An arginine on one of the target's helices is the focus of this site: the starting nanobody reaches it from two loops, with several backbone hydrogen bonds. The target is a DNA ligase LigA-related protein from Bacillota, possibly a single domain of it.

Target sequence: MNEEKIIEKLNRRQRQILVHSFLYYKLNESIIPDPTYDQWCMELVDLQEQYPELAKKTAYYNICQHFDRSGSGFFIKNYPPEIISTAFHLLYQHYKKRDLDLRFEDFIVRYGYYI

Starting nanobody: EVQLVESGGGLVRAGGSLRLSCAASLRSFFLSILAVGWFRQDPGKEREFVAAISLLEGETSYPDSVKGRFTISKDNARNAVYLQMNNLKPEDTAVYYCAVIFWGELNSDDYDYWGQGTQVTVSS

Computed backbone of the complex, before any changes:
């Protein structure tokens, strides 16, 4: 696996974990199983430890460097706006599949967010 | 609202090739999902799994009906997924749908979000 692919894998896992951490800790929502989230967190920690210099080049390193083997995003106080936006879109599609009949803009108001 | 946009469909002669593409209208959405799949469906028939790719490690899955002829790939620079369809046959005629799954198995029949589809017609 070359360096570009390693950075790509790090960035993707970081984004996934940040999205699902936001859902869980800020919105009290879960759209993936807890064991899946825990596994992804452990994989991220392992990758960052295995490739520490490449991890420093990733977009979310300033936040994700603080994950430890507890596998929890509870420490995160502020999320990047693009992560928040992505999380809401994933959550919306999750509920749309389960017969939600609301516009996206009206849906996010339920959590105190506005476009 | 995020939309999955398929493109590249059309009319082609048997033996020909087409490349379908799938992108999300919000690029950051595509960067956070687990996998992209392609499905196809004729009117009045069941939806058929065609291909899937994990966006994390690039693992792919194909049914026997298209293995060796179709190739799914990802383009990280463009945040897009492609289905290269070679040696097309009339029986490949269908509406092709891009779909995404947030977690789970690539060969799931219950993907989380679906595009509107693009028509592929293979003439003899």
């Amino acid at each position: 696996m070359n360096e570009e692919k390693i950075i790509e894998k790090l960035n993707r896992r970081q984004r996934q974990i940040l999205v699902h951490s936001f859902l869980y800790y800020k919105l009290n929502e879960s759209i993936i199983p807890d064991p899946t989230y825990d596994q992804w967190c452990m994989e991220l920690v392992d990758l960052q430890e295995q490739y520490p210099e490449l991890a420093k080049k990733t977009a979310y390193y300033n936040i994700c460097q603080h994950f430890d083997r507890s596998g929890s995003g509870f420490f995160i106080k502020n999320y990047p706006p693009e992560i928040i936006s992505t999380a809401f879109h994933l959550l919306y599609q999750h509920y749309k599949k389960r017969d939600l009949d609301l516009r996206f803009e009206d849906f996010i108001v339920r959590y105190g967010y506005y476009i | 609202e995020v939309q999955l946009v398929e493109s590249g469909g059309g009319l082609v002669r048997a033996g020909g090739s087409l490349r379908l593409s799938c992108a999300a209208s919000l690029r950051s959405f595509f960067l956070s999902i687990l996998a992209v799949g392609w499905f196809r469906q004729d009117p009045g028939k069941e939806r058929e799994f065609v291909a899937a790719i994990s966006l994390l490690e690039g693992e792919t899955s194909y049914p026997d009906s298209v293995k060796g002829r179709f190739t799914i790939s990802k383009d990280n620079a463009r945040n897009a997924v492609y289905l290269q369809m070679n040696n097309l046959k009339p029986e490949d005629t269908a509406v092709y749908y891009c779909a995404v799954i947030f977690w789970g198995e690539l060969n799931s029949d219950d993907y989380d979000y679906w595009g509107q589809g693009t028509q592929v017609t293979v003439s003899s």

Nothing here has been tested at the bench, and all structures and outcomes are computed. Numbering runs sequentially along each chain, with no antibody scheme applied.

The arginine is target Arg12, held by the binder's CDR1 and CDR2. CDR3 lies against target Trp40, Leu90, Gln93 and Lys97. Each candidate carries mutations in the binder and is compared with the current lead, initially the starting nanobody.

## Candidate 1: Tyr111→Trp

Tyr111, in CDR3, hydrogen-bonds through its backbone to target Lys97. Tryptophan here gives a large predicted loss, and the candidate has no reliable bound arrangement. A backbone bond should not need a particular side chain, so the contacts leave this unexplained.

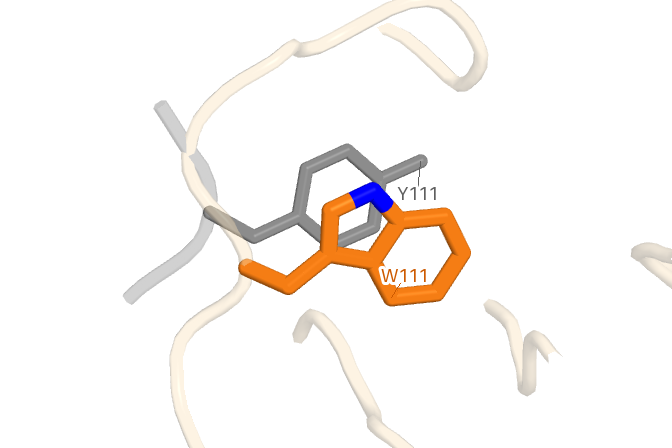
Tyr111→Trp, with the old side chain gray and the new one orange; target residues, blue in these close-ups, are too distant to appear. The close-ups each come from a single predicted structure, whose polar contacts are dashed; the text goes by what most predictions agree on, which may be fewer bonds.

## Candidate 2: Tyr113→Asn

Tyr113, at the end of CDR3, rests against target Gln93. Predicted affinity is lower with asparagine, and the binder's position becomes uncertain. A short amide probably cannot replace the ring's broad packing surface.

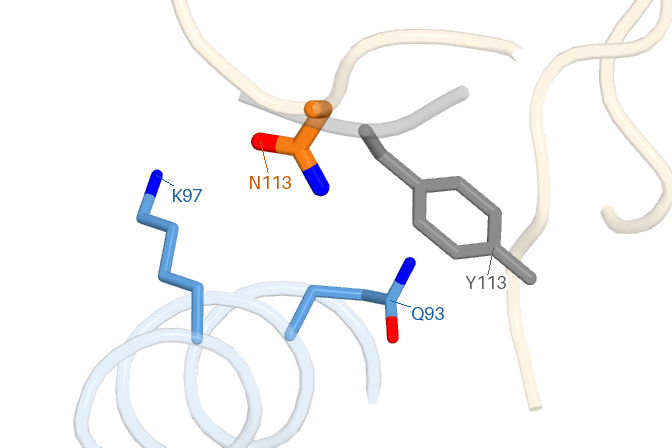
Tyr113→Asn with target Gln93 and Lys97.

## Candidate 3: Ser28→Lys/Phe29→Arg

In CDR1, Ser28 hydrogen-bonds to target Thr86, and Phe29 lies against target His89 and Leu90. The pair comes out far behind in the prediction, with no dependable placement. Two long cations may suit this uncharged patch poorly, though their effects cannot be separated.

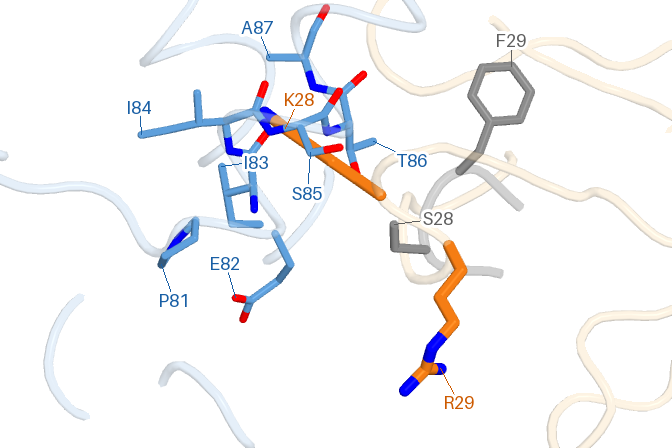
Ser28→Lys/Phe29→Arg laid onto the earlier design's pose, with target Pro81 through Ala87.

## Candidate 4: Asp112→Glu

Asp112, in CDR3, forms a salt bridge with target Lys97. Lengthening it by one carbon is predicted to be deleterious. Glu112 still touches Lys97 but pairs with target Arg98 instead, and binder Tyr111 loses its backbone bond to Lys97. Reach seems to matter here as well as charge.

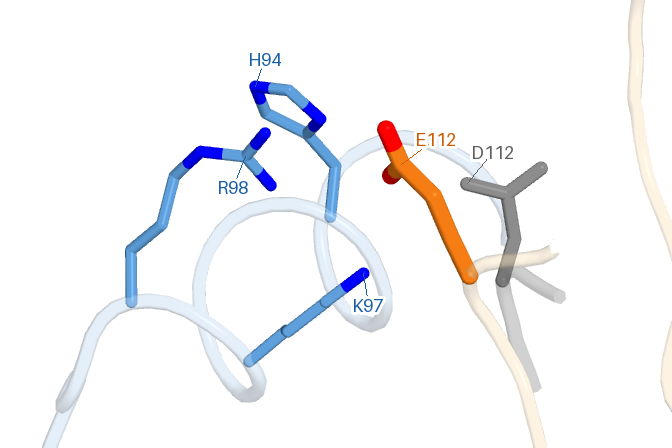
Asp112→Glu with target His94, Lys97 and Arg98.

## Candidate 5: Leu56→Asp/Asp110→Asn

Leu56, in CDR2, lies across target Lys9, Arg12 and Arg13, while Asp110, in CDR3, pairs with target Lys97. This candidate underperforms in silico. Asp56 forms salt bridges with both arginines but stops touching Lys9, and Asn110 makes no lasting contact. The new ion pairs apparently fail to repay the lost packing and the lost Lys97 bridge, and either mutation could be responsible.

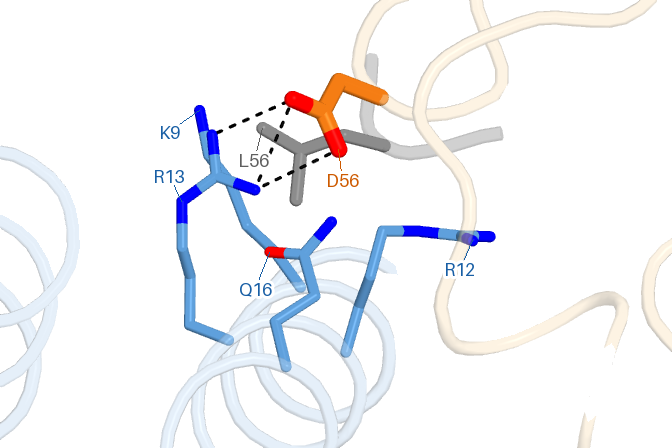
Leu56→Asp with target Lys9, Arg12, Arg13 and Gln16.

## Candidate 6: Trp103→Phe

Trp103, in CDR3, sits against the target's loop residues Ile32 and Pro33 and its helical Trp40. Predicted affinity is much lower with phenylalanine, and the complex is poorly defined. The two-ring indole probably spans this nonpolar patch in a way one ring cannot.

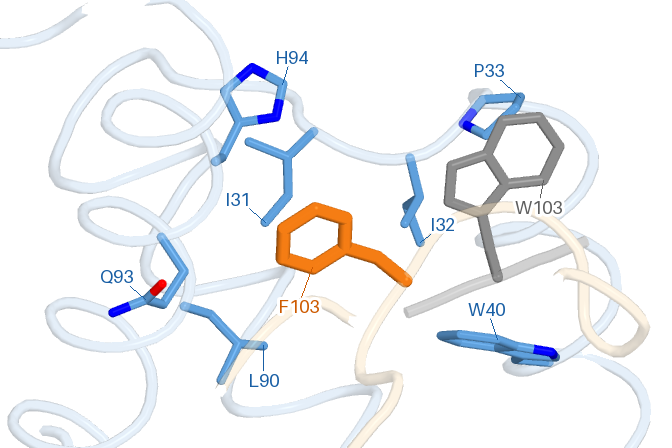
Trp103→Phe with nearby target residues, including Ile32, Pro33 and Trp40.

## Candidate 7: Phe29→Asn/Ile33→Pro

Phe29 covers target His89 and Leu90, and Ile33, also in CDR1, makes a backbone hydrogen bond to target Arg12. The result is a predicted loss, without a trustworthy binding mode. Asparagine gives up nonpolar surface, while proline restricts the backbone and could bend the loop away from Arg12. Either might be enough.

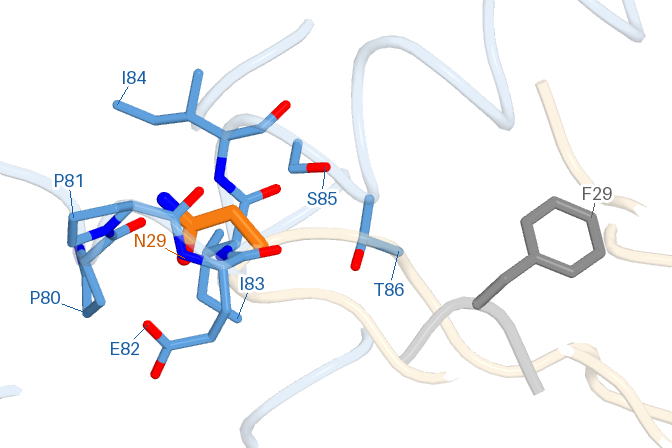
Phe29→Asn laid onto the earlier design's pose, with target Pro80 through Thr86.

## Candidate 8: Leu55→Tyr

Leu55, in CDR2, meets target Arg12 with both nonpolar contact and a backbone hydrogen bond. Tyrosine falls far behind in the prediction, leaving the binder with no settled position. Aromatic rings often stack well on arginine, but this space may be shaped for leucine.

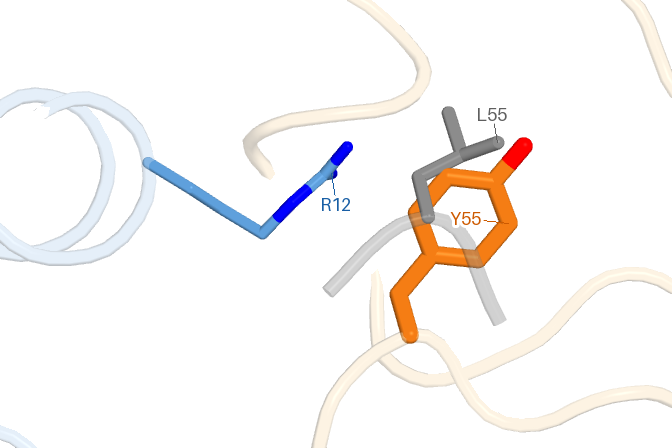
Leu55→Tyr with target Arg12.

## Candidate 9: Ser28→Asn/Leu31→Tyr

Ser28 hydrogen-bonds to target Thr86. Leu31, further along CDR1, touches target Arg15 and bonds to target Arg12 through its backbone. Together the mutations are predicted to be deleterious, and the new contacts cannot be established. Both side chains grow, which may crowd the loop, but neither can be singled out.

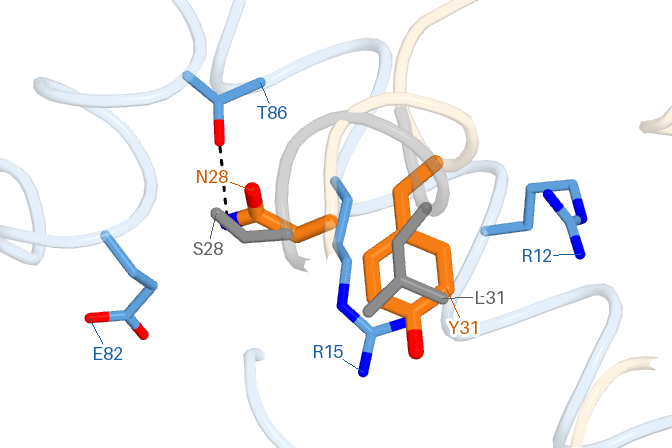
Ser28→Asn/Leu31→Tyr with target Arg12, Arg15, Glu82 and Thr86.

## Candidate 10: Trp103→Leu/Tyr111→Gln

Trp103 covers target Ile32, Pro33 and Trp40, and the backbone of Tyr111 bonds to target Lys97. Replacing both aromatics brings a large predicted loss and no convincing complex. This agrees with candidate 6 in suggesting that position 103 needs a large ring, although Gln111 may contribute.

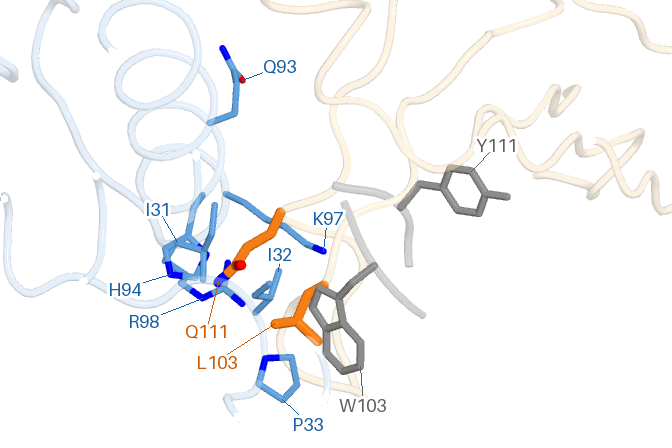
Trp103→Leu/Tyr111→Gln laid onto the earlier design's pose, with target residues including Ile32, Pro33 and Lys97.

## Candidate 11: Leu34→Gln/Tyr111→Trp

Leu34, in CDR1, only grazes target Gln16, and Tyr111 has its backbone bond to target Lys97. This pair outperforms the starting nanobody in silico and becomes the current lead.

Gln34 just brushes target Trp40, and Trp111 keeps the backbone bond. Elsewhere, binder Gln3 replaces Val2 and Leu26 against target His89, binder Glu1 loses its salt bridge to target Lys96, and binder Arg27 approaches the like-charged target Arg15. These contacts do not explain the predicted gain. Since Trp111 alone fares badly, Gln34 evidently matters in this pairing, perhaps by changing how the loops sit, but it is never tried by itself.

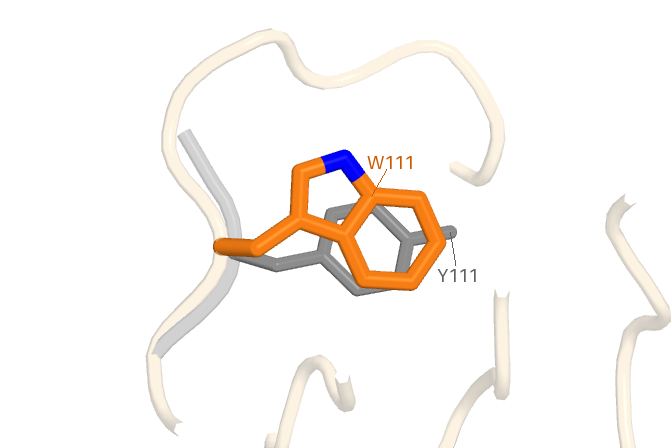
Tyr111→Trp, with no target residue near enough to be drawn.

## Candidate 12: Leu56→Phe

In the current lead, Leu56 touches target Lys9 and Arg12. Predicted affinity is higher with phenylalanine, and the mutation is carried forward.

Phe56 keeps both contacts and extends to target Arg13 and Leu47. Binder Phe30 regains a backbone bond to Arg12, and binder Glu57 its salt bridge to Lys9. Binder Val2 returns to target His89 in place of Gln3, and binder Arg27 moves away from target Arg15. Lysine and arginine have long hydrocarbon stems, so a basic patch can offer a good surface for a ring, probably with some cation–π attraction as well.

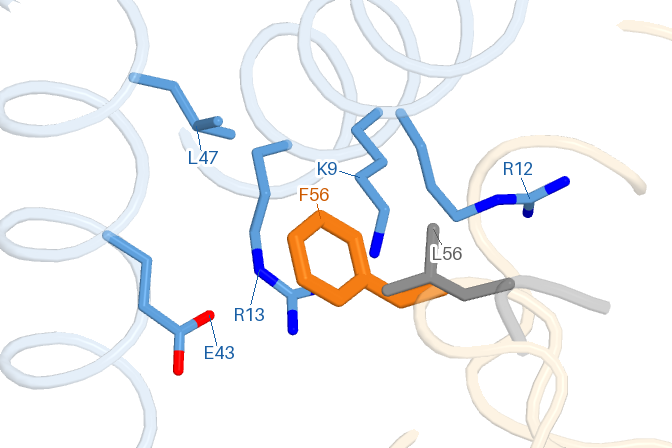
Leu56→Phe with target Lys9, Arg12, Arg13, Glu43 and Leu47.

## Candidate 13: Glu57→Val/Phe102→Met

Glu57, in CDR2, pairs with target Lys9, and Phe102, in CDR3, lies against target Leu90 and Gln93. The candidate underperforms badly in silico and cannot be placed reliably. Valine cannot form the salt bridge, and methionine trades a rigid ring for a flexible chain. How the cost divides between them is unknown.

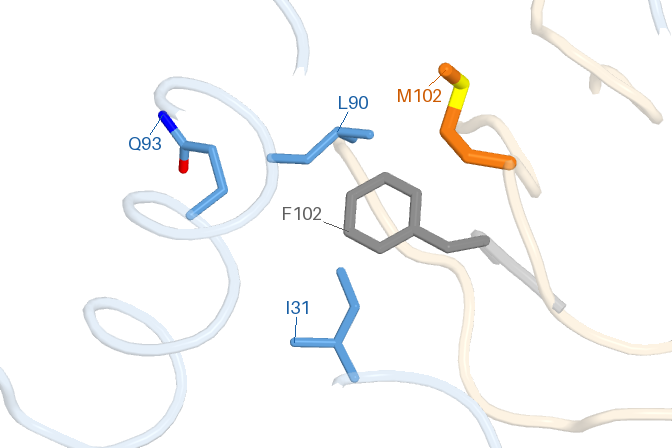
Phe102→Met with target Ile31, Leu90 and Gln93.

## Candidate 14: Phe56→Asn/Tyr113→Met

Phe56 spans target Lys9, Arg12, Arg13 and Leu47, and Tyr113 rests on target Gln93. The predicted loss is large.

Met113 keeps the Gln93 contact. Asn56 hydrogen-bonds to target Arg12 and Gln16, and through its backbone to Arg13, but the ring's packing is gone. Binder Glu57 switches from Lys9 to Arg13, ending up near the like-charged target Glu43. As in candidate 5, polar bonds at position 56 seem a poor substitute for nonpolar coverage, though a second mutation again clouds the comparison.

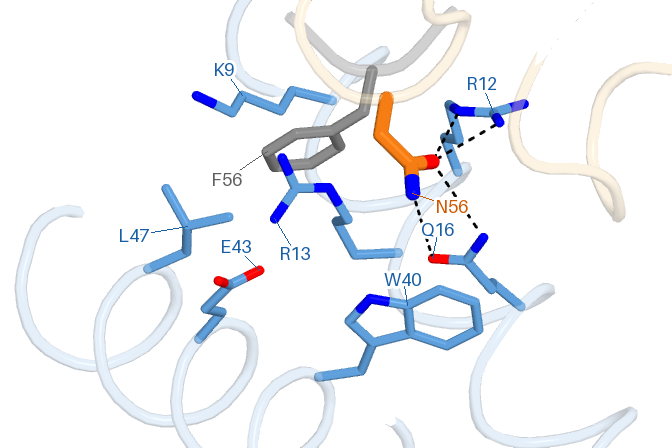
Phe56→Asn with target residues including Arg12, Arg13, Gln16 and Leu47.

## Candidate 15: Ser28→Arg

In the current lead, Ser28 sits against target Thr86. Arginine is predicted to be strongly deleterious. It reaches out to hydrogen-bond with target Ser85 and the backbone of target Glu82, but the Thr86 contact disappears. Binder Ser32, Glu57 and Asn76 also lose their holds on target Leu90, Lys9 and Arg12, respectively. Fitting so long a side chain probably shifts the whole binder.

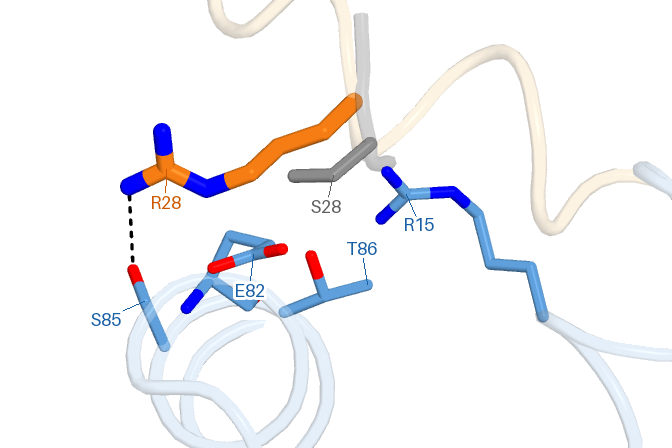
Ser28→Arg with target Arg15, Glu82, Ser85 and Thr86.

## Candidate 16: Leu55→Val

Leu55 lies against target Arg12. With valine, predicted affinity drops sharply. Val55 gains a backbone bond to Arg12 but no longer packs against it, and binder Phe30 and Leu31 lose their own backbone bonds to that arginine. Binder Lys74 also comes close to its positive charge. Given that tyrosine fares poorly too, leucine may have the size and shape that keep Arg12 lined up with CDR1.

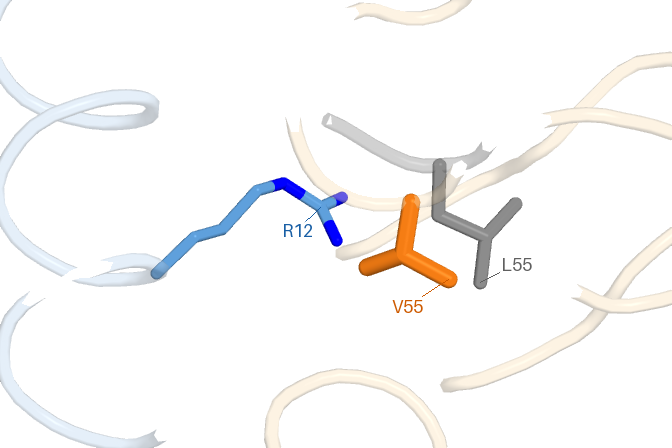
Leu55→Val with target Arg12.

## Candidate 17: Ser32→Trp

Ser32, in CDR1, touches target Leu90. Tryptophan comes out far behind in the prediction, and no clear binding mode emerges. There is probably too little room for an indole where this loop meets the target's helices.

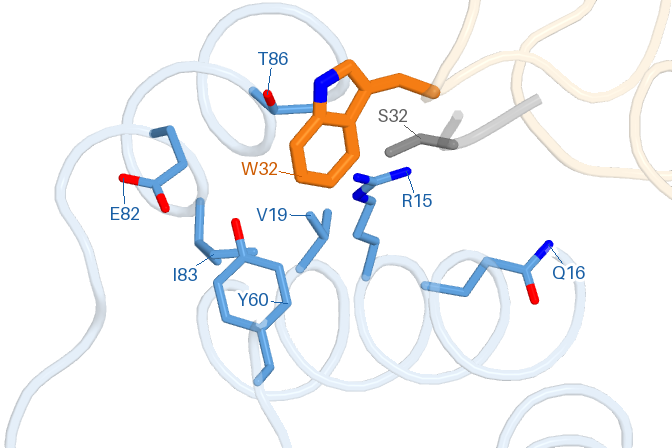
Ser32→Trp with target residues including Arg15, Gln16, Val19, Ile83 and Thr86.

## Candidate 18: Ser28→Thr

Ser28 makes its one contact with target Thr86. Adding a methyl group is predicted to be beneficial, and the mutation is kept. Thr28 stays against Thr86 and also touches target Arg15 and Ile83. It seems to fill a small gap without the displacement seen with arginine.

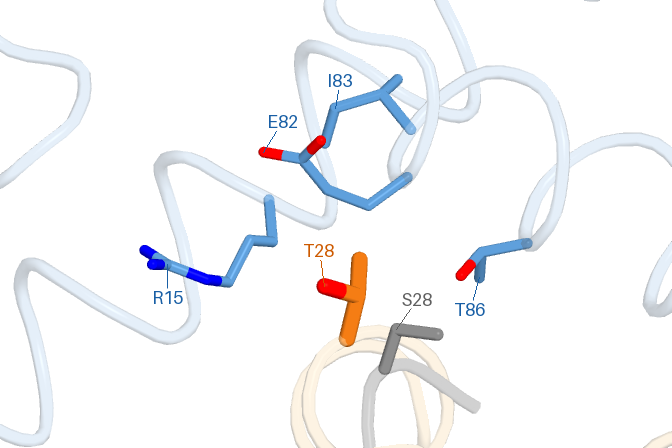
Ser28→Thr with target Arg15, Glu82, Ile83 and Thr86.

## What the predictions favor

Candidate 18 is the best design overall, carrying Ser28→Thr/Leu34→Gln/Leu56→Phe/Tyr111→Trp. Its predicted affinity is much higher than the starting nanobody's, and its modelled interface is well defined.

Final nanobody: EVQLVESGGGLVRAGGSLRLSCAASLRTFFLSIQAVGWFRQDPGKEREFVAAISLFEGETSYPDSVKGRFTISKDNARNAVYLQMNNLKPEDTAVYYCAVIFWGELNSDDWDYWGQGTQVTVSS

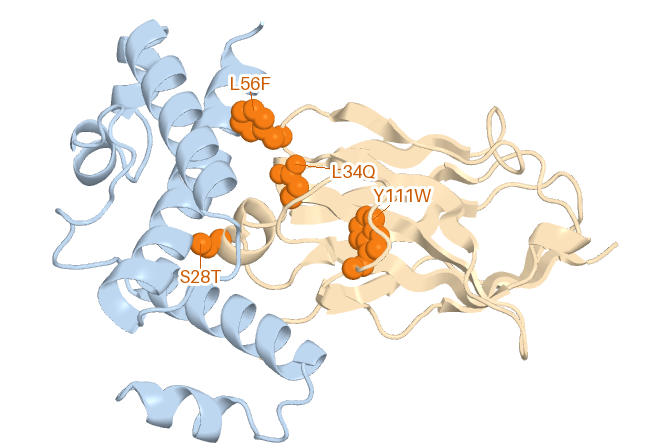
The whole final complex, with the target pale blue, the binder pale orange and side chains that differ from the start as orange spheres.

Around target Arg12, the predictions favor backbone hydrogen bonds from binder residues 30, 31 and 33, supported by leucine at 55. They prefer phenylalanine at 56, lying across the basic side chains and reaching target Leu47, with binder Glu57 alongside to pair with target Lys9.

Near target Thr86 and Leu90, compact side chains do best at binder positions 28 and 32, threonine and serine respectively. Binder Phe29 and Phe102 cover Leu90, although neither is mutated alone. CDR3 is best served by tryptophan at 103 against target Ile32, Pro33 and Trp40, tyrosine at 113 on target Gln93, and aspartates at 110 and 112 for target Lys97. Binder Gln34 and Trp111 are supported only as a pair.

The predictions argue against bulk at binder positions 28 and 32, a larger or smaller residue at 55, a smaller ring at 103 and a longer acid at 112. They also discourage trading close packing for extra polar bonds, since several candidates that gain hydrogen bonds or salt bridges still have lower predicted affinity.